Substitutions in a minibinder directed at a Cap4-like endonuclease domain

The target was the DNA endonuclease domain-containing protein of Cytophaga hutchinsonii that resembles CD-NTase associated protein 4 (Cap4).

Target sequence: MYKLFYNVYNILGMGGNAGIRGYLIQTIICVLDTFETDNLWRSVTLEPLDESEKVDIRWKYVDDAVKLCQVKSSENIIRHSAAKKWCEELETHSPNASEYELIVIGNVDEKLSTAKDIGNVKIGEIKPLNVQVLIDQASTKIDKYYENKNKPRISSQVRELIVKALTLEFGTSSSLEKKYLGRILTQNF

Starting minibinder, 63 residues: MEIKLSGEQILDLIIELNIDDEETLEKFIEAVVGITKKGKDKSPAEIMNSIRRFFKRVKEEEQ

Modelled complex:
Amino acid sequence: MYKLFYNVYNILGMGGNAGIRGYLIQTIICVLDTFETDNLWRSVTLEPLDESEKVDIRWKYVDDAVKLCQVKSSENIIRHSAAKKWCEELETHSPNASEYELIVIGNVDEKLSTAKDIGNVKIGEIKPLNVQVLIDQASTKIDKYYENKNKPRISSQVRELIVKALTLEFGTSSSLEKKYLGRILTQNF
Amino acid sequence: MEIKLSGEQILDLIIELNIDDEETLEKFIEAVVGITKKGKDKSPAEIMNSIRRFFKRVKEEEQ
Repeated sequence: MYKLFYNVYNILGMGGNAGIRGYLIQTIICVLDTFETDNLWRSVTLEPLDESEKVDIRWKYVDDAVKLCQVKSSENIIRHSAAKKWCEELETHSPNASEYELIVIGNVDEKLSTAKDIGNVKIGEIKPLNVQVLIDQASTKIDKYYENKNKPRISSQVRELIVKALTLEFGTSSSLEKKYLGRILTQNF
Repeated sequence: MEIKLSGEQILDLIIELNIDDEETLEKFIEAVVGITKKGKDKSPAEIMNSIRRFFKRVKEEEQ
């Protein structure tokens, strides 16, 4: 467990392959979203094998509704035209979902920065392309949860460890991502 | 992976079990993963109870 956690942490710190960073970011997004207070979901799946390749995250709700999410990150400015193409592809390739969401990570043009939706696809809160900032956001949610429960705060180091351990759990427990992370841990970046 | 426990449910267990150090947290996360995989047909409440029982046994062995 320590070596697995340490190896993933080192990959994150090294700046890694863009595809590897993209996978880790979508996993952290999944962790962040499980801290939301929406109790109506039954399950969430990373990289579902029975969905289009355009689907990164699938949420199943207690009423059998399905939300399909795509996560896009870029070091370059993400333009509304690119987001529009991704939204059209997501909906076209998976036409039967109850809800669609595009999560954009990085810098965006002005038109995209104010967009709430493109067609039937909701545009999620735009997030920075920075893994540590995303981990810090989740750590803050944990701190607020302890405060709301009137419990003594735990250290920032322990909160960060909770986030990283959950990220490893979710990333290594997916049947698809378990194989992918196994290759990462046996290969340096 | 199909995730069945919310982040809030996991935090509730961490608070209940008084987990505040890195070594104990790692053992707890390992229990969550292992029990969730074995309990694919279990409710969230049943999974949480299994984690409670497993972690109590871990604490007893440390004494």

The site considered here comprised target helices spanning roughly Cys30 to Thr34 and Ile142 to Ser173, the strand from Arg42 to Leu46, and neighbouring loops. All structures and outcomes were computed predictions, and none was measured in a laboratory. At each step a script made substitutions in the parent, the best design up to that point.

Step 1. Asp12Tyr+Val33Lys lowered the predicted affinity relative to the starting design. The substitutions removed a negative charge from the binder's first helix and added a positive one to its second. Neither design could be placed reliably on the target, so contacts offered no explanation, and the starting design remained the parent.

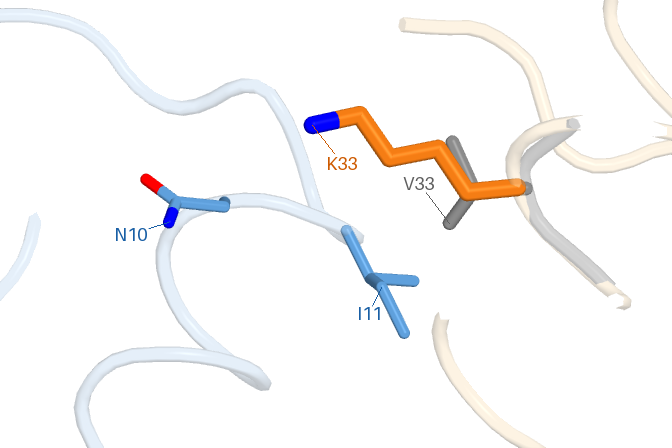
Val33Lys near target Asn10 and Ile11, with the designs superimposed, the old side chain gray, the new one orange and target residues blue. Only one of the repeated predictions is pictured each time, with dashes for its possible hydrogen bonds; the description keeps to bonds found in a majority of the models.

Step 2. The binder carrying Gly7Glu+Leu25Val+Glu26Leu underperformed the parent in modelled binding. The first helix acquired an acidic side chain and the second lost one, but the binding geometry was again too uncertain to interpret. The variant was discarded.

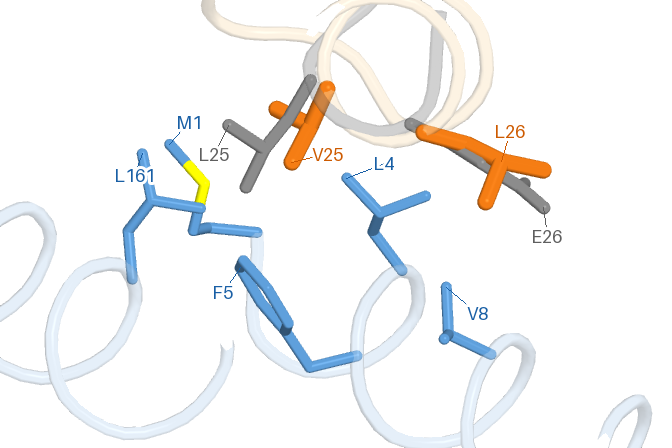
Leu25Val+Glu26Leu near target Met1, Leu4, Phe5, Val8 and Leu161, with the designs superimposed.

Step 3. Glu2Gln+Asp12Pro+Glu26Asp left the predicted hold on the target looser and was rejected. Proline lacks a backbone amide hydrogen and may have disturbed the first helix, although no dependable model of the complex supported this inference.

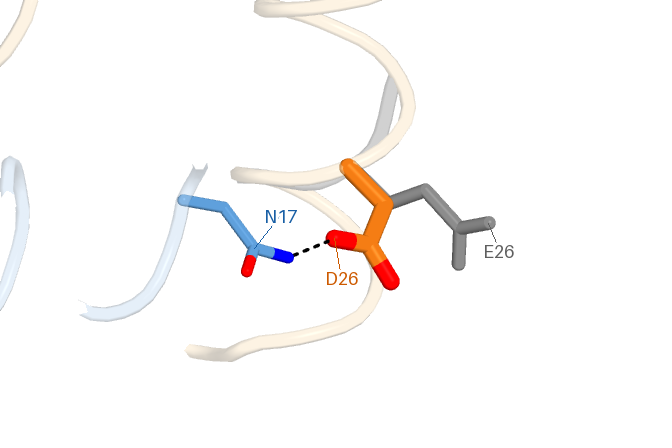
Glu26Asp near target Asn17, with the designs superimposed.

Step 4. According to the model, Leu5Gln+Asp12Asn+Lys37Ala moved binding downward. It made the N-terminal loop more polar and removed a charge from each of the first two helices. With the interface still unresolved, no cause could be assigned, and the parent stood.

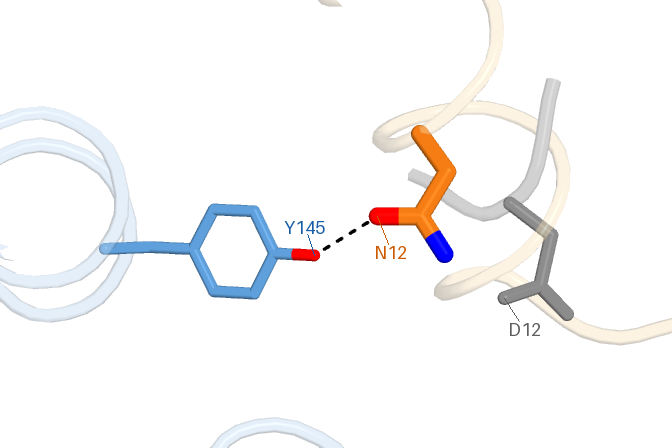
Asp12Asn near target Tyr145, with the designs superimposed.

Step 5. For Glu8Gln+Ile15Met+Leu25Val, the computed verdict was an improved binder, which became the parent. A defined interface now appeared. In the first helix, Gln8 hydrogen-bonded to the backbone of target Thr34, Phe35 and Glu36 and lay against Phe35, Thr37 and Tyr145, while Met15 reached Tyr145, Tyr146, Lys149 and Lys151. Val25, in the second helix, met target Leu161 and Ile162. A neutral amide plausibly suited the backbone carbonyls better than a carboxylate, and flexible methionine the aromatic rings, but their contributions were not separated.

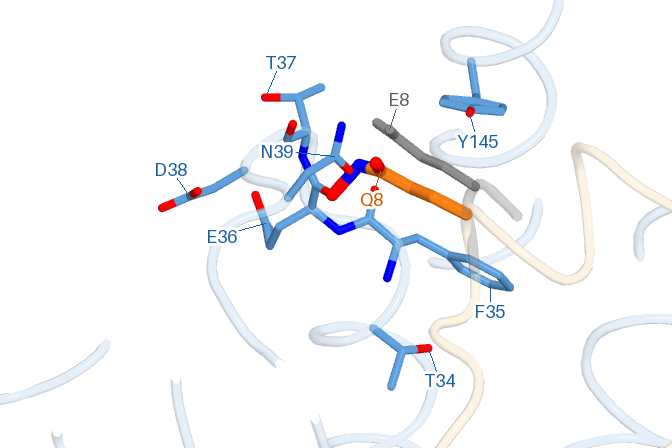
Glu8Gln with target Thr34 to Asn39 and Tyr145.

Step 6. Predicted affinity following Ile29Phe+Lys37Arg turned out higher, and both substitutions were retained. In the second helix, Ile29 had touched target Ala165, Leu166 and Glu169; the phenyl ring exchanged Glu169 for Ile162, a more hydrophobic partner. Arg37 grazed target Thr172 and Glu177, whereas lysine had made no lasting contact. Either could have outweighed the lost contact between binder Val33 and target Glu169.

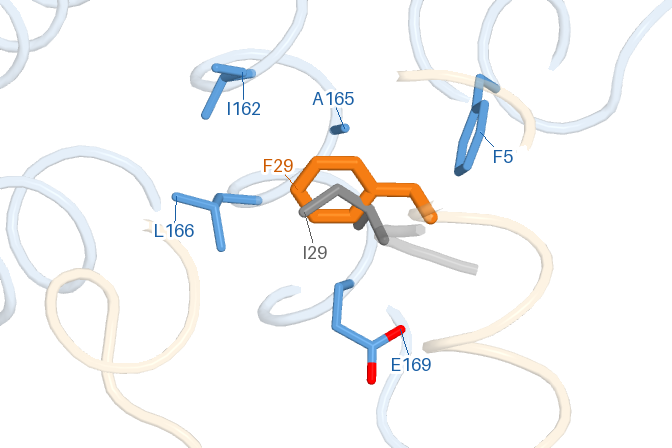
Ile29Phe with target Phe5, Ile162, Ala165, Leu166 and Glu169.

Step 7. Glu26Leu+Glu30Gln raised the modelled affinity and was carried forward. Glu26 had hydrogen-bonded to target Tyr6, whereas Leu26 rested on Tyr2 and Leu161, probably extending the second helix's nonpolar face. Gln30 brushed target Met1, where glutamate had no persistent partner, and binder Arg37 gained a hydrogen bond to Thr172. Glu26Leu had also featured in the unsuccessful step 2, so its value may have depended on the surrounding sequence.

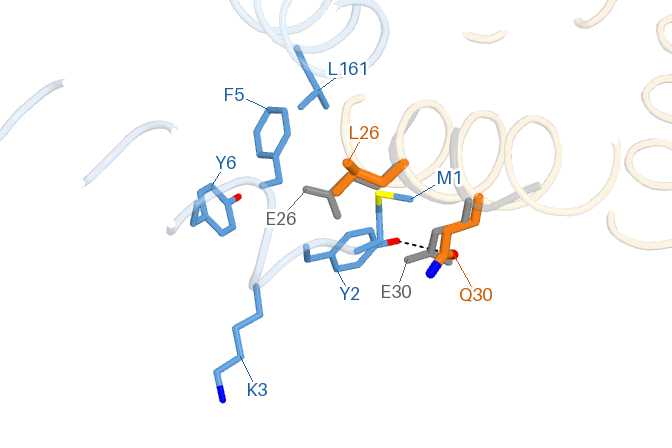
Glu26Leu+Glu30Gln with target Met1, Tyr2, Tyr6 and Leu161.

Step 8. The binder carrying Ile19Leu+Phe29Arg fell far below the parent in predicted binding and was set aside. Arg29 kept target Ala165 and reached Leu168, but lost Ile162 and Leu166; placing a charge on this hydrophobic patch was the likeliest cost. Loop residue 19 also gave up a faint contact with target Ile154, and binder Leu26 left Tyr2.

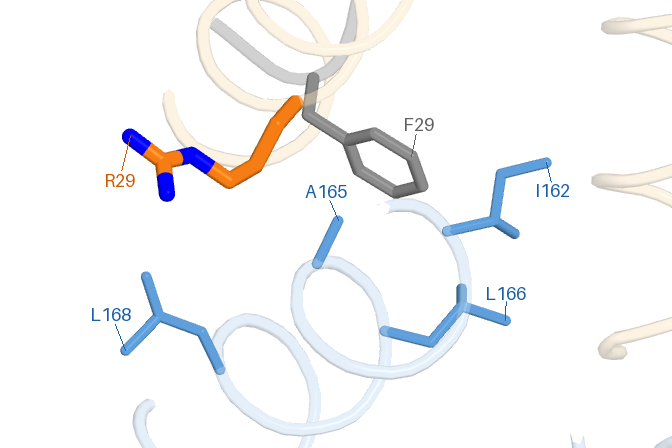
Phe29Arg with target Ile162, Ala165, Leu166 and Leu168.

Step 9. Met1Phe+Leu26Lys+Phe29Leu left the computed hold much looser, so the parent was kept. The binder's terminal Phe1 added target Ser174 to the existing Ser173 contact, but Lys26 lost Tyr2 and Leu29 lost Ile162. Binder Glu2 also forfeited a salt bridge with target Lys60, and Ile3 its contact with Leu46. Lysine beside the nonpolar Leu161 was one possible liability among several.

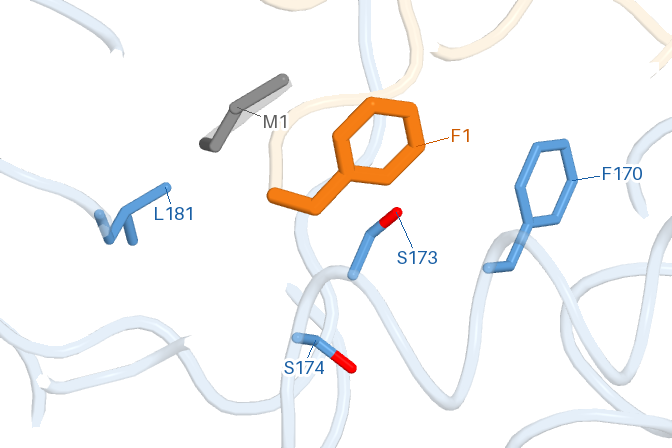
Met1Phe with target Phe170, Ser173, Ser174 and Leu181, with the designs superimposed.

Step 10. In the model, Phe29Ile+Val33Gly moved binding upward, giving a new parent. The restored Ile29 kept target Ala165 and Leu166 but not Ile162, and position 33 traded target Met1 for a light touch on Glu169. The smaller residues may have let the first helix settle closer: binder Gly7 gained a backbone hydrogen bond with Thr34, Leu11 took up Ile162, and Asp12 formed a salt bridge with Lys149. Meanwhile, the binder's first three residues lost contacts with target Ser173, Lys60 and Leu46.

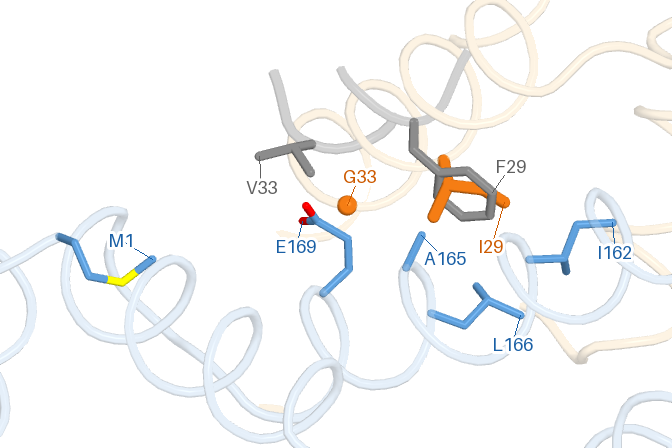
Phe29Ile+Val33Gly with target Met1, Ile162, Ala165, Leu166 and Glu169.

Step 11. Ser6Ile+Gln8Phe+Arg37Asp was judged a severely impaired binder in the prediction and was dropped. In the parent, loop residue Ser6 had lain against target Trp41, Gln8 had hydrogen-bonded to the Phe35 backbone, and Arg37 had formed a salt bridge with Glu169. The variant had no credible placement. Phenylalanine offered no side-chain hydrogen bond, and aspartate could have repelled Glu169, so both were suspects.

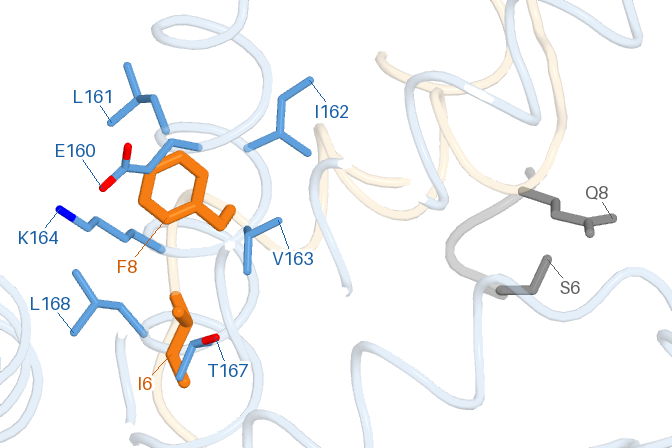
Ser6Ile+Gln8Phe with target Glu160 to Lys164, Thr167 and Leu168, with the designs superimposed.

Step 12. Expected affinity following Gln8Trp+Ile29Phe was far lower, and neither substitution was kept. Trp8 still hydrogen-bonded to the backbone of target Phe35 and additionally reached Glu36 and Lys141, while Phe29 regained Ile162. However, binder Leu11 lost Ile162, Asp12 lost Lys149 and Val25 lost Val158. The added bulk may have displaced the helices. Since Phe29 had been part of the gain at step 6, it was not necessarily at fault.

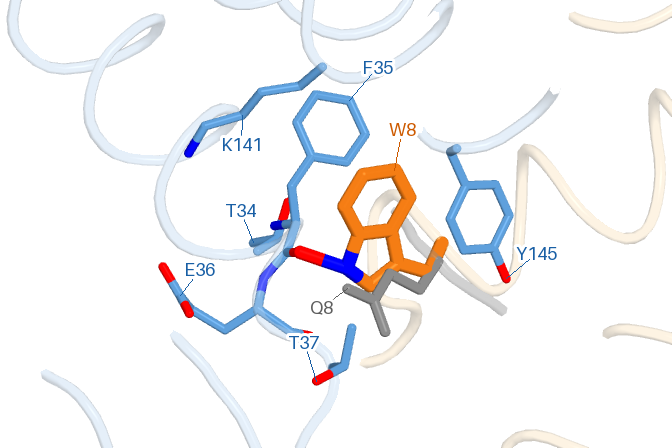
Gln8Trp with target Thr34 to Thr37, Lys141 and Tyr145.

Step 13. Gly7Val+Asn18Gly raised the predicted affinity and supplied the next parent. Near the start of the first helix, Gly7 had offered only backbone bonding to target Thr34. Val7 kept this, added a backbone bond with Phe35, and nestled against Val31, Phe35 and Leu166, apparently filling a hydrophobic recess. Binder Ser6 moved from Trp41 to a hydrogen bond with Thr37. Loop position 18 stayed clear of the target, making valine the likelier contributor, though an effect of glycine on the loop was not excluded.

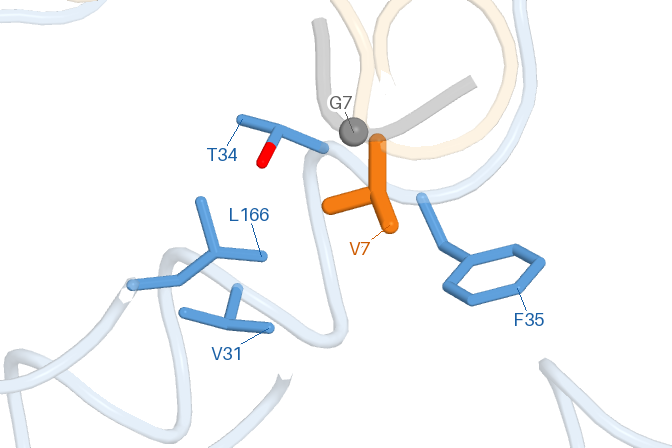
Gly7Val with target Val31, Thr34, Phe35 and Leu166.

Step 14. The binder carrying Glu2Asp+Lys4Asn+Ile10Arg bound less well than the parent in the model and was not pursued. In the N-terminal loop, the shorter Asp2 hydrogen-bonded to target Thr45 instead of Ser43, and Asn4 lost a marginal Ser43 contact. Arg10 pressed on target Leu166 and Phe170, where isoleucine had only skimmed Leu166, and this perhaps brought charge into a nonpolar region. Binder Ile14 also lost Ile162, and Arg37 lost Ser173.

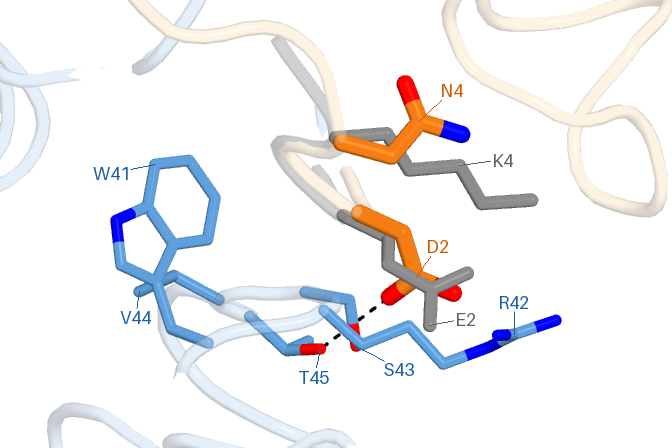
Glu2Asp+Lys4Asn with target Trp41 to Thr45.

Step 15. Glu2Met+Arg37Ile loosened the predicted hold, leaving the parent in place. Met2 still touched target Ser43 but lacked glutamate's hydrogen bond. Ile37 made no sustained contact, giving up arginine's salt bridge with target Glu169 and its contact with Ser173, and binder Val25 left Leu161. The lost polar partnerships probably accounted for the decline.

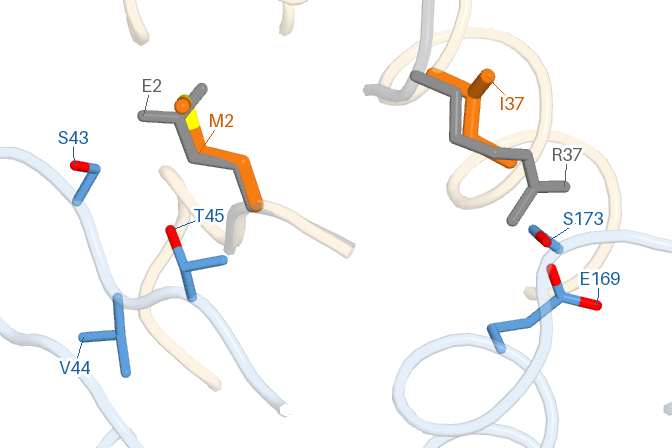
Glu2Met+Arg37Ile with target Ser43, Val44, Thr45, Glu169 and Ser173.

Step 16. With Ser6Thr+Arg37Glu, computed binding moved sharply downward, and the variant was rejected. Thr6 lay against target Trp41 instead of hydrogen-bonding to Thr37, and binder Val7 and Gln8 lost their main-chain pairing with the Thr34 and Phe35 segment. Glu37 only grazed target Lys178 and could not pair with Glu169. Every replacement of Arg37 had thus accompanied a loss, although each came with other substitutions.

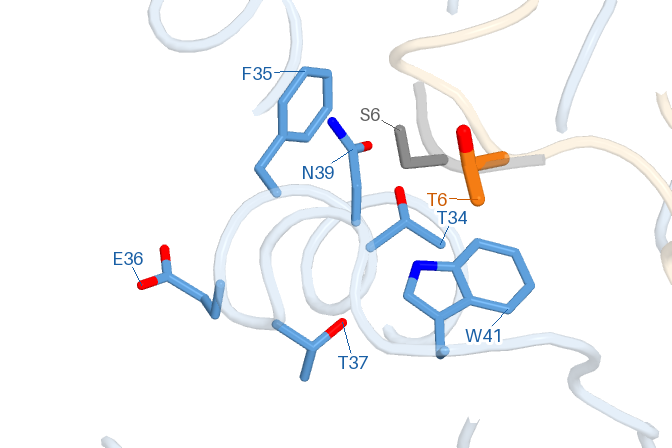
Ser6Thr with target Thr34 to Thr37, Asn39 and Trp41.

Step 17. For Ile14Leu+Phe55Met+Glu62Met, the predicted verdict was an improved binder, and the substitutions were kept. Leu14, in the first helix, contacted target Ile162 as isoleucine had, while positions 55 and 62 in the third helix remained off the interface. Binder Arg37 gained a hydrogen bond to the Glu169 backbone. These small differences did not clearly explain the gain.

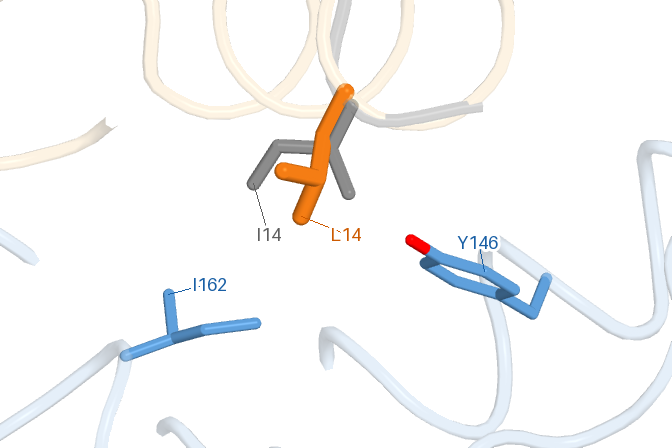
Ile14Leu with target Tyr146 and Ile162.

The design from step 17 was the best overall, with a confidently modelled interface and far better predicted binding than the starting design.

Final sequence: MEIKLSVQQILDLLMELGIDDEETVLKFIQAVGGITRKGKDKSPAEIMNSIRRFMKRVKEEMQ

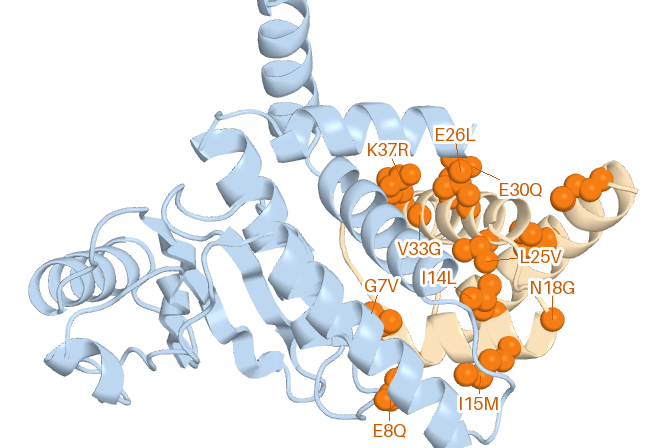
The final complex, with the target pale blue, the binder pale orange and side chains differing from the start as orange spheres.

Taken together, the predictions favored a hydrophobic centre with polar anchors at its edges, although no substitution was tested alone. At the centre, binder Val7 fitted against target Val31, Phe35 and Leu166, Leu11 and Leu14 covered Ile162, and Met15 lay along Tyr145 and Tyr146. From the second helix, aliphatic Val25, Leu26 and Ile29 covered target Leu161, Ile162, Ala165 and Leu166.

At the edges, the favored residues were Ser6 and Gln8, hydrogen-bonding to the target's Phe35 to Thr37 loop, acidic Asp12 opposite Lys149, and basic Arg37 opposite Glu169. Binder Glu2 and Glu22 hydrogen-bonded to target Ser43 and Gln157 respectively, and Ile3 paired its backbone with Val44. The predictions argued against aromatic bulk at binder position 8, branched side chains at 6, positive charge at 10, 26 or 29, and acidic or nonpolar replacements for Arg37.